# Substitutions in a minibinder against a DUF1292 domain-containing protein

The target was a DUF1292 domain-containing protein from Pedobacter.

Target sequence: MFLYFLNSRPLPNKKADWMLSIKNRPMESFEIQLLEDHFKIEPLENGLYRILEGENKLGVIYAEADGDQVVWETQDELDYDFVQQIGELITEHNM

Starting binder sequence: DEEKKITRIIPRIGRISRRLYQLLKKELSEKELRLMIEILEILIEILKEIAKRNPKLRKRANFLIGQAEKIIKKIEKKIKEKQ

Co-folded model of the target and the binder:
């Protein structure tokens, strides 16, 4: 089971996964969990997403194509890898 | 070129760590929990080597090391709860 779990799920960082996710994109807020932390994701216009922790607005992120992959970007002061991981969770949710 | 390959490994390690964390939602044996710790320790050693050899990736490697260490501590707590 353990190795099966690691091998059986594709990770959502490819452009094709992201393109599928924007086709199915919900406009309602939803919750994601990164490790023990819970965040609310608020979809905005033009493919933007606001990240909240409780009532605290952490910042806005969006996806950019990078060849056959996607890189998540922000204009706010957020850690690069945090943004990538939240973006991957958003992509997985919208799939 | 070599740096680009190593940079691509970082997000893969992060995804492995997150998948391991998600497994903790299931009831796992002590043997399975200890195997998860061994995997995370290997990932940490890989990240430490990346940080040593690639200064541009040090901050990113350290972020993931921190995540893996937090997961190990949570697993250790679960092991103690079974004892």
């Amino acid at each position: 089971m353990f190795l099966y779990f690691l091998n059986s799920r594709p990770l959502p960082n490819k452009k094709a996964d992201w393109m599928l996710s924007i086709k199915n994109r919900p406009m309602e807020s939803f919750e994601i969990q990164l490790l023990e932390d819970h965040f609310k994701i608020e979809p905005l216009e033009n493919g933007l997403y606001r990240i909240l922790e409780g009532e605290n607005k952490l910042g806005v992120i969006y996806a950019e194509a990078d060849g056959d992959q996607v890189v998540w970007e922000t204009q706010d002061e957020l850690d690069y890898d945090f943004v990538q991981q939240i973006g991957e969770l958003i992509t997985e949710h919208n799939m | 070129d070599e740096e680009k390959k190593i940079t691509r490994i970082i997000p893969r390690i992060g995804r492995i760590s997150r998948r391991l964390y998600q497994l903790l939602k299931k009831e796992l044996s002590e043997k399975e929990l200890r195997l998860m710790i061994e995997i995370l320790e290997i990932l940490i050693e890989i990240l430490k080597e990346i940080a040593k050899r690639n200064p541009k990736l040090r901050k990113r490697a350290n972020f993931l090391i921190g995540q893996a260490e937090k997961i190990i501590k949570k697993i250790e707590k679960k092991i103690k709860e079974k004892q």

Nothing here was measured; all structures and outcomes were computed.

## Tyrosine in place of Arg18, isoleucine of Leu20, leucine of Met36 and histidine of Phe63

These binder substitutions were predicted to weaken binding greatly relative to the starting design, which served as the reference. Binder Arg18 had lain against target Leu34 and Gln85 and formed a salt bridge with Glu88. Binder Leu20 and Met36 had touched target Phe2, while binder Phe63 had covered target Asp79, Asp81 and Phe82. The mutant could not be placed reliably, and no single substitution could be blamed.

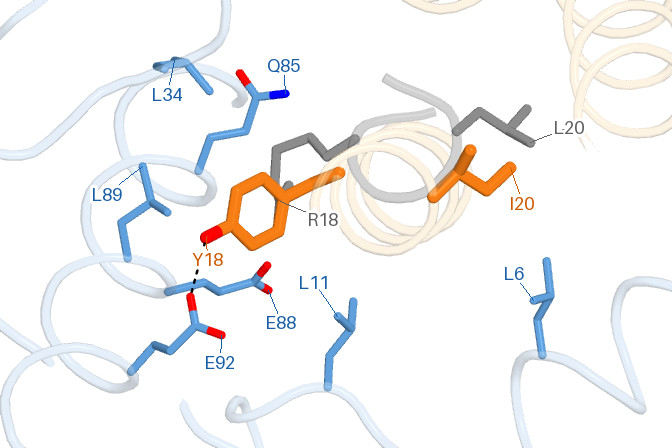
Tyrosine in place of Arg18 and isoleucine of Leu20 (old side chains gray, new orange), with target Leu34, Gln85 and Glu88 (blue). Only one of the repeated predictions is pictured each time, with dashes for its possible hydrogen bonds; the description keeps to bonds found in a majority of the models.

## Leucine in place of Arg15

The predicted effect of this substitution in the first helix was a weaker interaction. The arginine had contacted target Leu11 and Asn13 and paired with Glu88, whereas leucine reached only target Pro12. The binder shifted, bringing its Ile9 and Arg12 against target Leu6. These contacts apparently did not compensate for the lost charge pair.

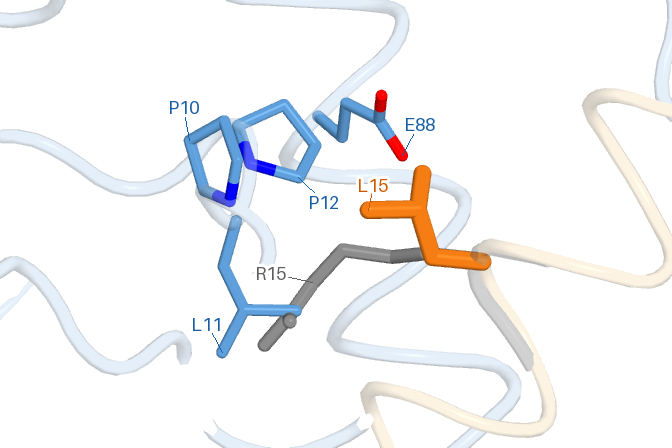
Leucine in place of Arg15, with target Pro12 and Glu88, the old binder overlaid on the new pose.

## Alanine in place of Arg19, asparagine of Phe63, lysine of Gln67 and aspartate of Ile71

With these substitutions, the binder's modelled hold loosened sharply, and no dependable pose remained. Binder Arg19 had hydrogen-bonded to the target backbone at Leu6, Arg9 and Pro10. Binder Gln67 and Ile71 had both rested on target Leu35. Placing charges beside that leucine while removing the binder's Phe63 ring plausibly disrupted the third helix's packing.

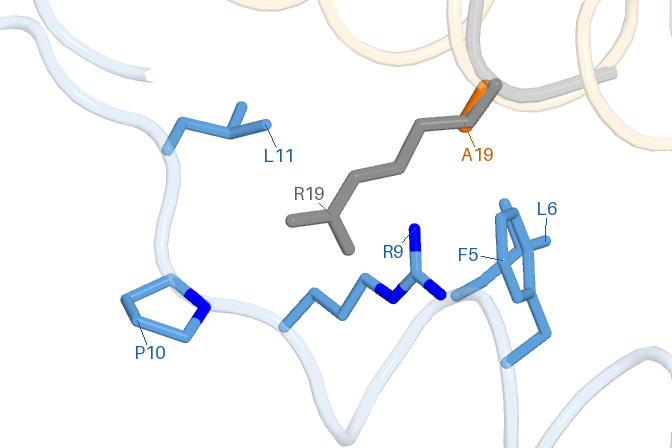
Alanine in place of Arg19, overlaid on the earlier pose, with target Leu6, Arg9 and Pro10.

## Asparagine in place of Arg60

Given this substitution alone, the binder was expected to bind far worse. From the third helix, the arginine had lain against target Tyr80 and formed a salt bridge with Asp81. The mutant's position was uncertain, but short, neutral asparagine probably lacked both the reach and the charge suited to this acidic site.

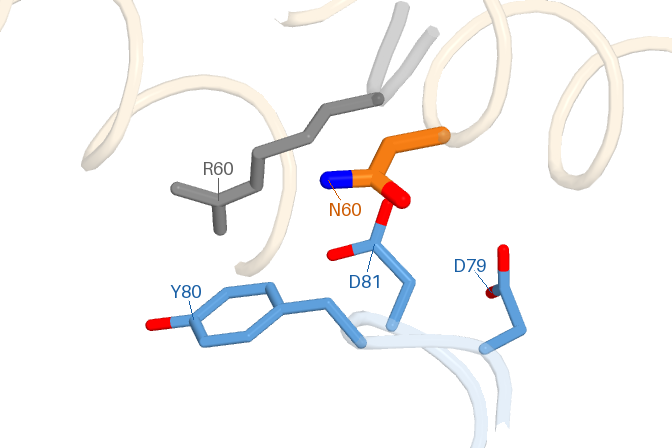
Asparagine in place of Arg60, with target Asp79, Tyr80 and Asp81.

## Leucine in place of Ile10, Ile39 and Arg60, and asparagine of Leu35

This combination was predicted to weaken binding severely and yielded no trustworthy pose. Binder Leu35 and Ile39 had contacted target Phe2, and binder Ile10 had grazed target Asp81. Losing the binder's Arg60 may have been sufficient, as the preceding mutant suggested, although the other substitutions could have contributed.

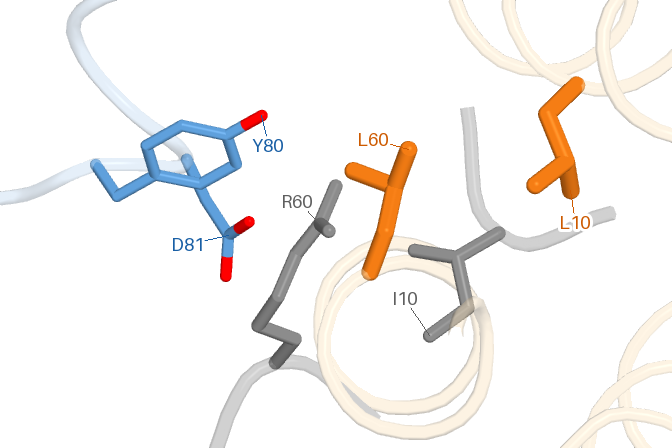
Leucine in place of Arg60 and Ile10, with target Tyr80 and Asp81.

## Glutamate in place of Arg19, valine of Leu23, tryptophan of Lys26 and asparagine of Phe63

The computed consequence was a much weaker interaction, without a reliable pose. Binder Leu23 had met target Phe2 and Phe5, while binder Lys26 had lacked a consistent partner. Glutamate could not donate arginine's hydrogen bonds to the target backbone, nor could asparagine offer target Phe82 an aromatic face, but these possible costs were not separated.

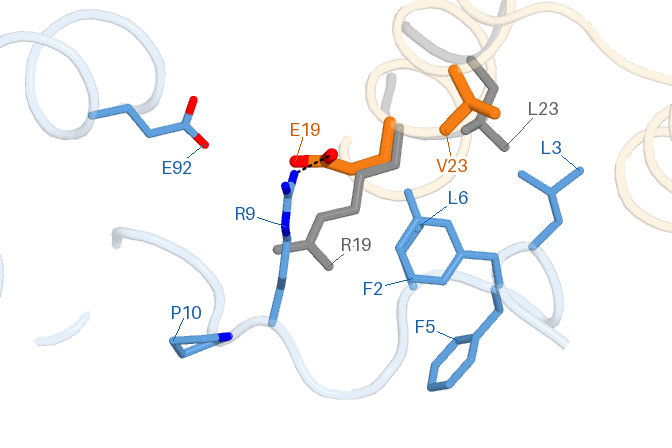
Glutamate in place of Arg19 and valine of Leu23, with target Phe2, Phe5, Leu6 and Arg9.

## Valine in place of Ile71

With valine here, the predicted hold tightened, and the mutant became the reference. Both side chains rested on target Leu35, so a nonpolar contact survived the removal of a carbon. Elsewhere, binder Arg19 lost contact with target Leu11. The smaller residue may have fitted more comfortably, but the contacts did not explain the gain.

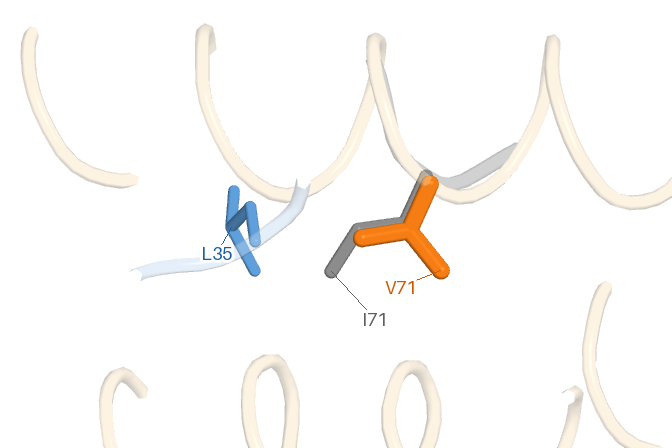
Valine in place of Ile71, with target Leu35.

## Methionine in place of Ile10, phenylalanine of Leu23, leucine of Phe63 and arginine of Gln67

Given these substitutions, the binder was expected to bind far worse than the new reference. No credible arrangement emerged. Possible causes included losing the aromatic ring beside target Phe82 and exchanging the glutamine that had hydrogen-bonded to target Gln85 for a longer, charged residue.

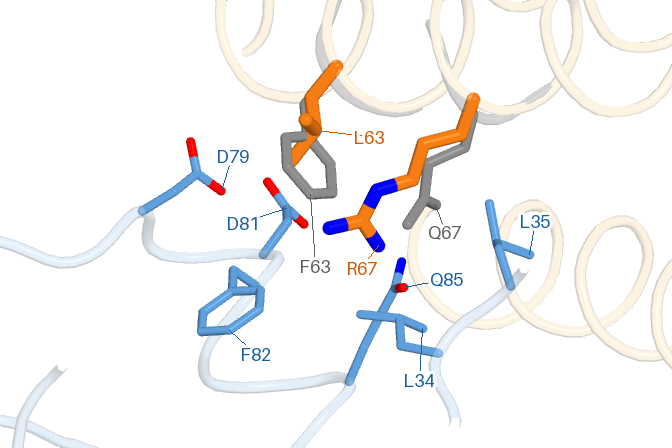
Leucine in place of Phe63 and arginine of Gln67, overlaid on the earlier pose, with target Leu35, Phe82 and Gln85.

## Glycine in place of Lys26, glutamate of Lys31, isoleucine of Met36 and phenylalanine of Asn54

These substitutions were predicted to leave binding about the same and were not kept. Isoleucine preserved methionine's nonpolar contact with target Phe2. Binder Lys26 had only brushed target Phe5, and the other positions had no lasting contacts, which probably explained their tolerance.

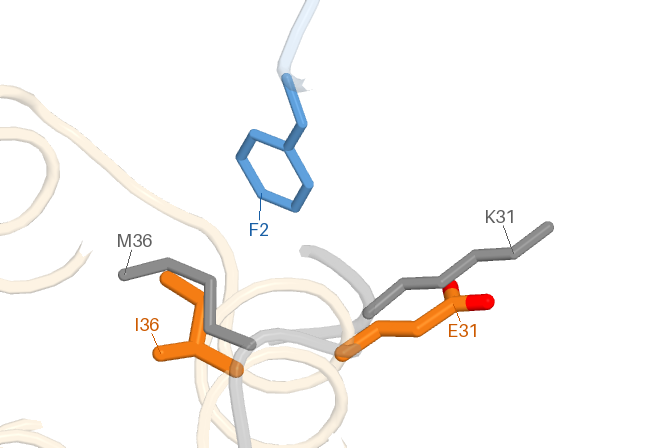
Isoleucine in place of Met36 and glutamate of Lys31, with target Phe2.

## Alanine in place of Arg19, leucine of Gln22, methionine of Leu23 and phenylalanine of Asn54

The modelled result was an essentially unaltered interaction, so the reference stood. Alanine gave up contacts with target Leu6 and Arg9, and methionine met target Met1 instead of Phe2 and Phe5. Binder Arg18 switched its salt bridge from target Glu88 to Glu92. Binder Arg19 thus appeared dispensable, at least in this combination.

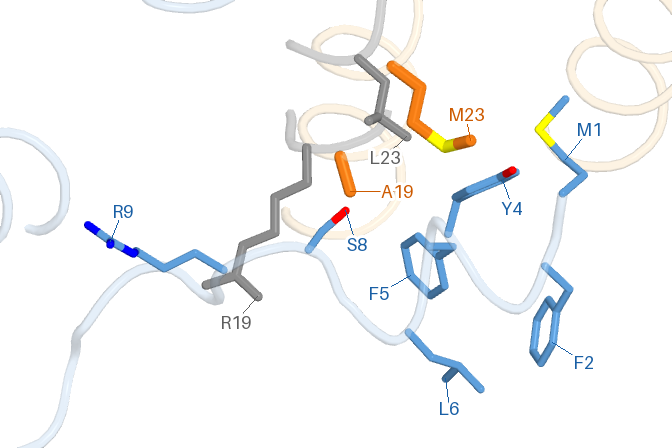
Alanine in place of Arg19 and methionine of Leu23, with target Met1, Phe2, Phe5 and Leu6.

## Serine in place of Thr7

With serine here, the computed hold loosened. Neither residue touched the target consistently. Binder Arg18 gained contacts with target Leu89 and Glu92, while binder Arg19 ceased to rest on target Leu6. These indirect changes offered no clear reason why removing a methyl group mattered.

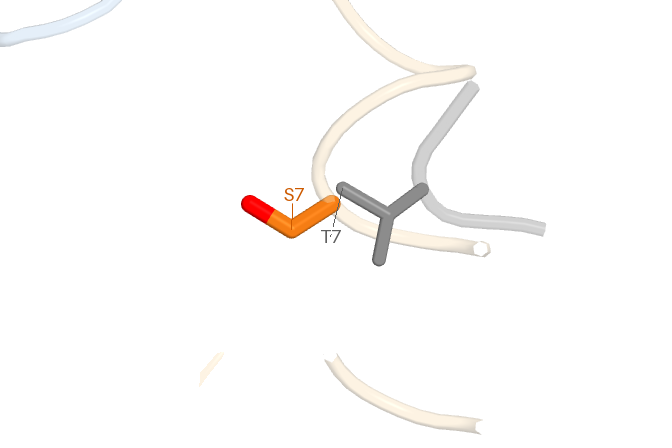
Serine in place of Thr7, with no target residue near enough to draw.

## Serine in place of Thr7, isoleucine of Ser17, methionine of Leu23 and valine of Leu64

Given these together, the binder was expected to bind better, and the mutant, still carrying Val71, became the reference. Binder Val64 settled against target Asp81, where leucine had only grazed target Gln85. Binder Ile17, like the serine before it, skimmed target Leu35, and binder Met23 made no persistent contact.

New salt bridges joined binder Lys59 to target Asp79 and binder Lys74 to target Glu36, while binder Arg19 released target Leu6. Closer engagement of the third helix may have accounted for the gain, although no single substitution could be credited.

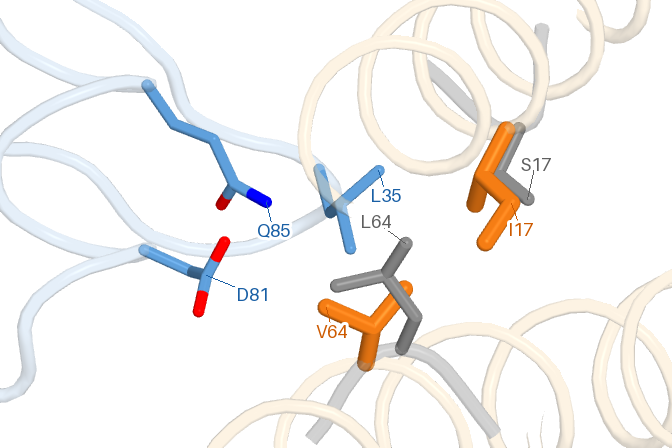
Valine in place of Leu64 and isoleucine of Ser17, with target Leu35, Asp81 and Gln85.

## Leucine in place of Lys4, methionine of Pro11, tyrosine of Arg60 and glutamine of Phe63

This set was predicted to weaken binding greatly, leaving the pose unresolved. It removed the charges pairing binder Lys4 with target Asp66 and binder Arg60 with target Asp81, along with the ring beside target Phe82. The outcome again fitted a need for arginine at binder position 60.

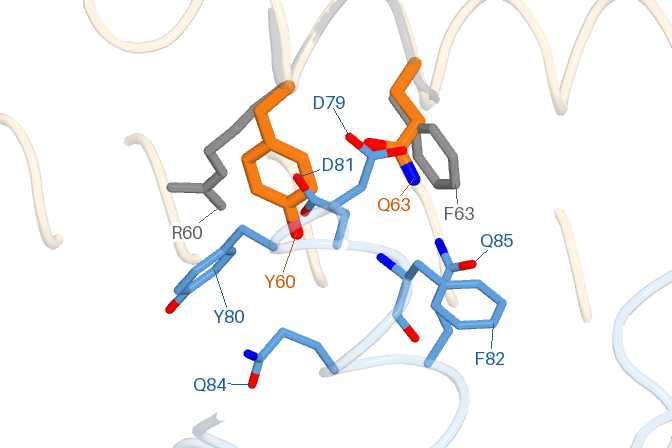
Tyrosine in place of Arg60 and glutamine of Phe63, overlaid on the earlier pose, with target Tyr80, Asp81 and Phe82.

## Lysine in place of Arg8, glutamate of Lys31 and Lys48, and glycine of Leu35

The predicted effect on the interaction was negligible, and the reference was retained. Binder Arg8 had only skimmed target Gln69, and the other positions had no stable partners. The salt bridge from binder Lys74 to target Glu36 disappeared, suggesting that it contributed little.

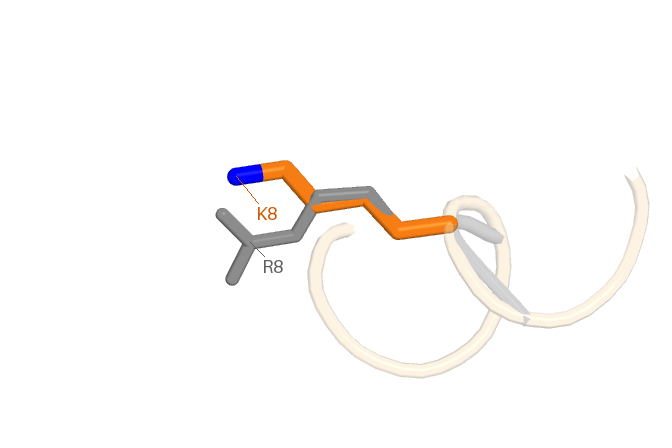
Lysine in place of Arg8, the old binder overlaid on the new pose, with no target residue in range.

## Methionine in place of Arg18

With methionine here, the modelled hold was about unchanged, and the substitution was not kept. Arginine had paired with target Glu88 and Glu92 and touched Leu89. Methionine instead lay among target Leu11, Leu34, Gln85 and Leu89, so nonpolar packing seemed to offset the lost salt bridges.

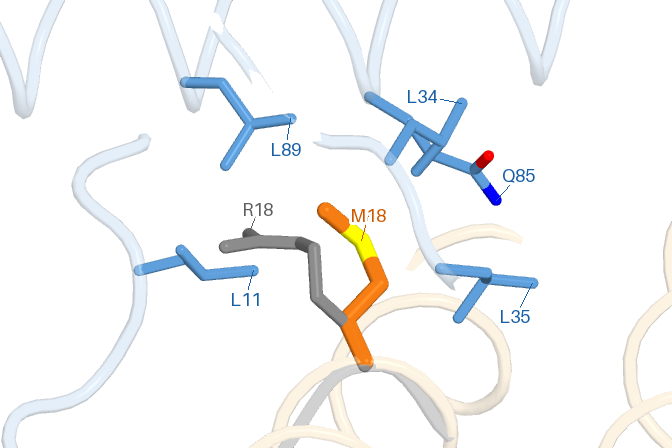
Methionine in place of Arg18, with target Leu11, Leu34 and Leu89, the old binder overlaid on the new pose.

## Phenylalanine in place of Asn54

Given this loop substitution, the binder was expected to bind much as before, and the reference stood. Neither side chain engaged the target steadily, so the ring presumably had nothing to pack against. Binder Lys74 again parted from target Glu36 without evident cost.

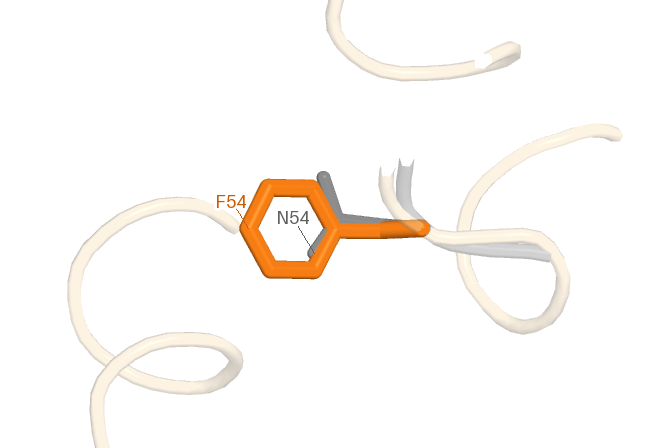
Phenylalanine in place of Asn54, the old binder overlaid on the new pose, with no target residue nearby.

## Tyrosine in place of Arg8, Ile10 and Phe63, and leucine of Gln67

These substitutions were predicted to weaken binding greatly. In a shifted pose, binder Tyr8 hydrogen-bonded to target Asp66, but binder Tyr63 lacked the contact with target Asp79, and binder Leu67 could not hydrogen-bond to target Gln85. Binder Lys59 and Val64 also left target Asp79 and Asp81, respectively. Disturbance of the third helix probably outweighed the new contacts.

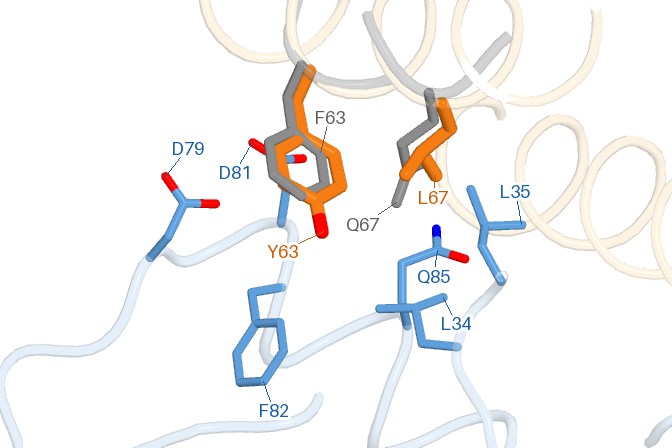
Tyrosine in place of Phe63 and leucine of Gln67, with target Asp79, Phe82 and Gln85, the old binder overlaid on the new pose.

## Methionine in place of Pro11 and Gln67, and phenylalanine of Arg15 and Tyr21

The computed consequence was a weaker interaction. The binder moved, its Met11 reaching target Gln84 and Glu88 and its Phe15 reaching target Glu92, while its Phe21 kept tyrosine's contacts with target Leu35 and Glu36. Target Glu88 lost its salt bridges to binder positions 15 and 18, and binder Met67 touched target Gln85 without a hydrogen bond. Added packing apparently replaced these polar interactions poorly.

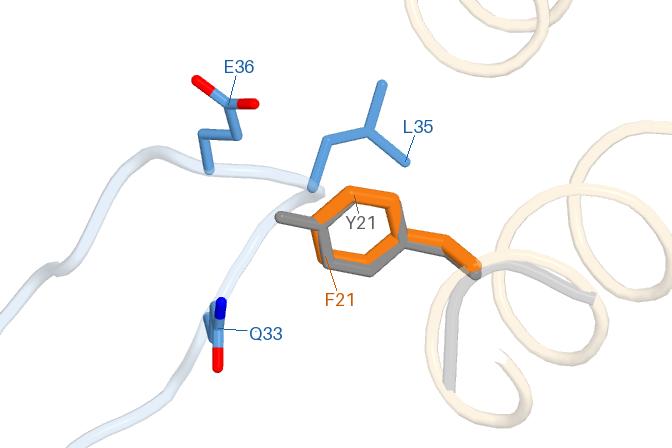
Phenylalanine in place of Tyr21, with target Leu35 and Glu36, the old binder overlaid on the new pose.

## Valine in place of Ile6

With valine here, the predicted hold stayed about the same, and the reference was kept. Neither residue made lasting target contact, which probably made the shortening harmless. The bridge between binder Lys74 and target Glu36 lapsed once more.

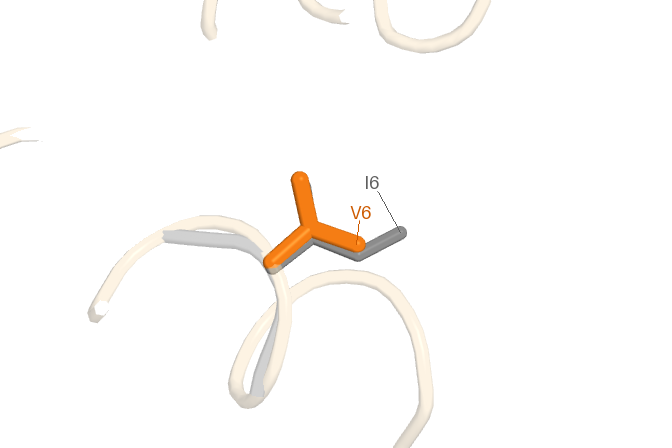
Valine in place of Ile6, the old binder overlaid on the new pose, with no target residue in range.

## The final design and the target's preferences

The best design carried serine in place of Thr7, isoleucine of Ser17, methionine of Leu23, and valine of both Leu64 and Ile71. It was predicted to bind far better than the starting design, with a confidently modelled interface.

Final binder sequence: DEEKKISRIIPRIGRIIRRLYQMLKKELSEKELRLMIEILEILIEILKEIAKRNPKLRKRANFVIGQAEKVIKKIEKKIKEKQ

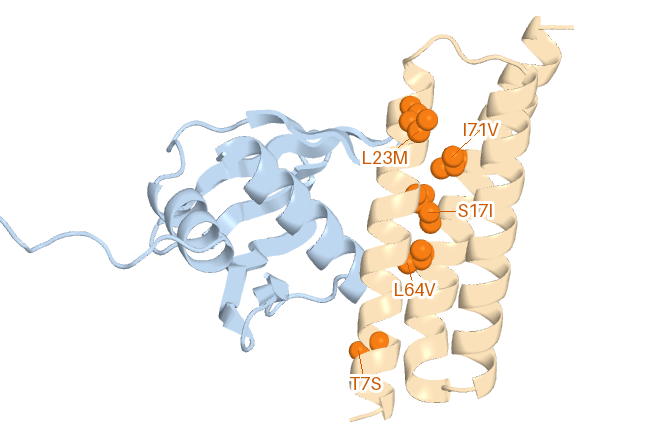
The final complex, with the target pale blue, the binder pale orange and the substituted side chains as orange spheres.

The predictions favored a binder that met the target's acidic surface with positive charges and covered its exposed nonpolar residues. On the binder's third helix, Arg60 against target Asp81 had the clearest support. Binder Phe63 beside target Phe82 and a hydrogen-bonding Gln67 beside target Gln85 also appeared worth preserving, although they were changed only in combinations. Valine was preferred to isoleucine at position 71, against target Leu35, and valine at 64 belonged to a favorable set.

On the binder's first helix, the predictions favored Arg15 opposite target Glu88 and accepted either arginine or methionine at position 18. Binder Tyr21 supplied a ring against target Leu35 and Glu36, and binder Lys4 and Lys59 added salt bridges, while that of Lys74 seemed optional. The changes to avoid were neutral replacements for binder Arg60 or Arg15 and combinations that disturbed Phe63 or Gln67. Positions away from the target were usually tolerant, although serine alone in place of Thr7 was an exception.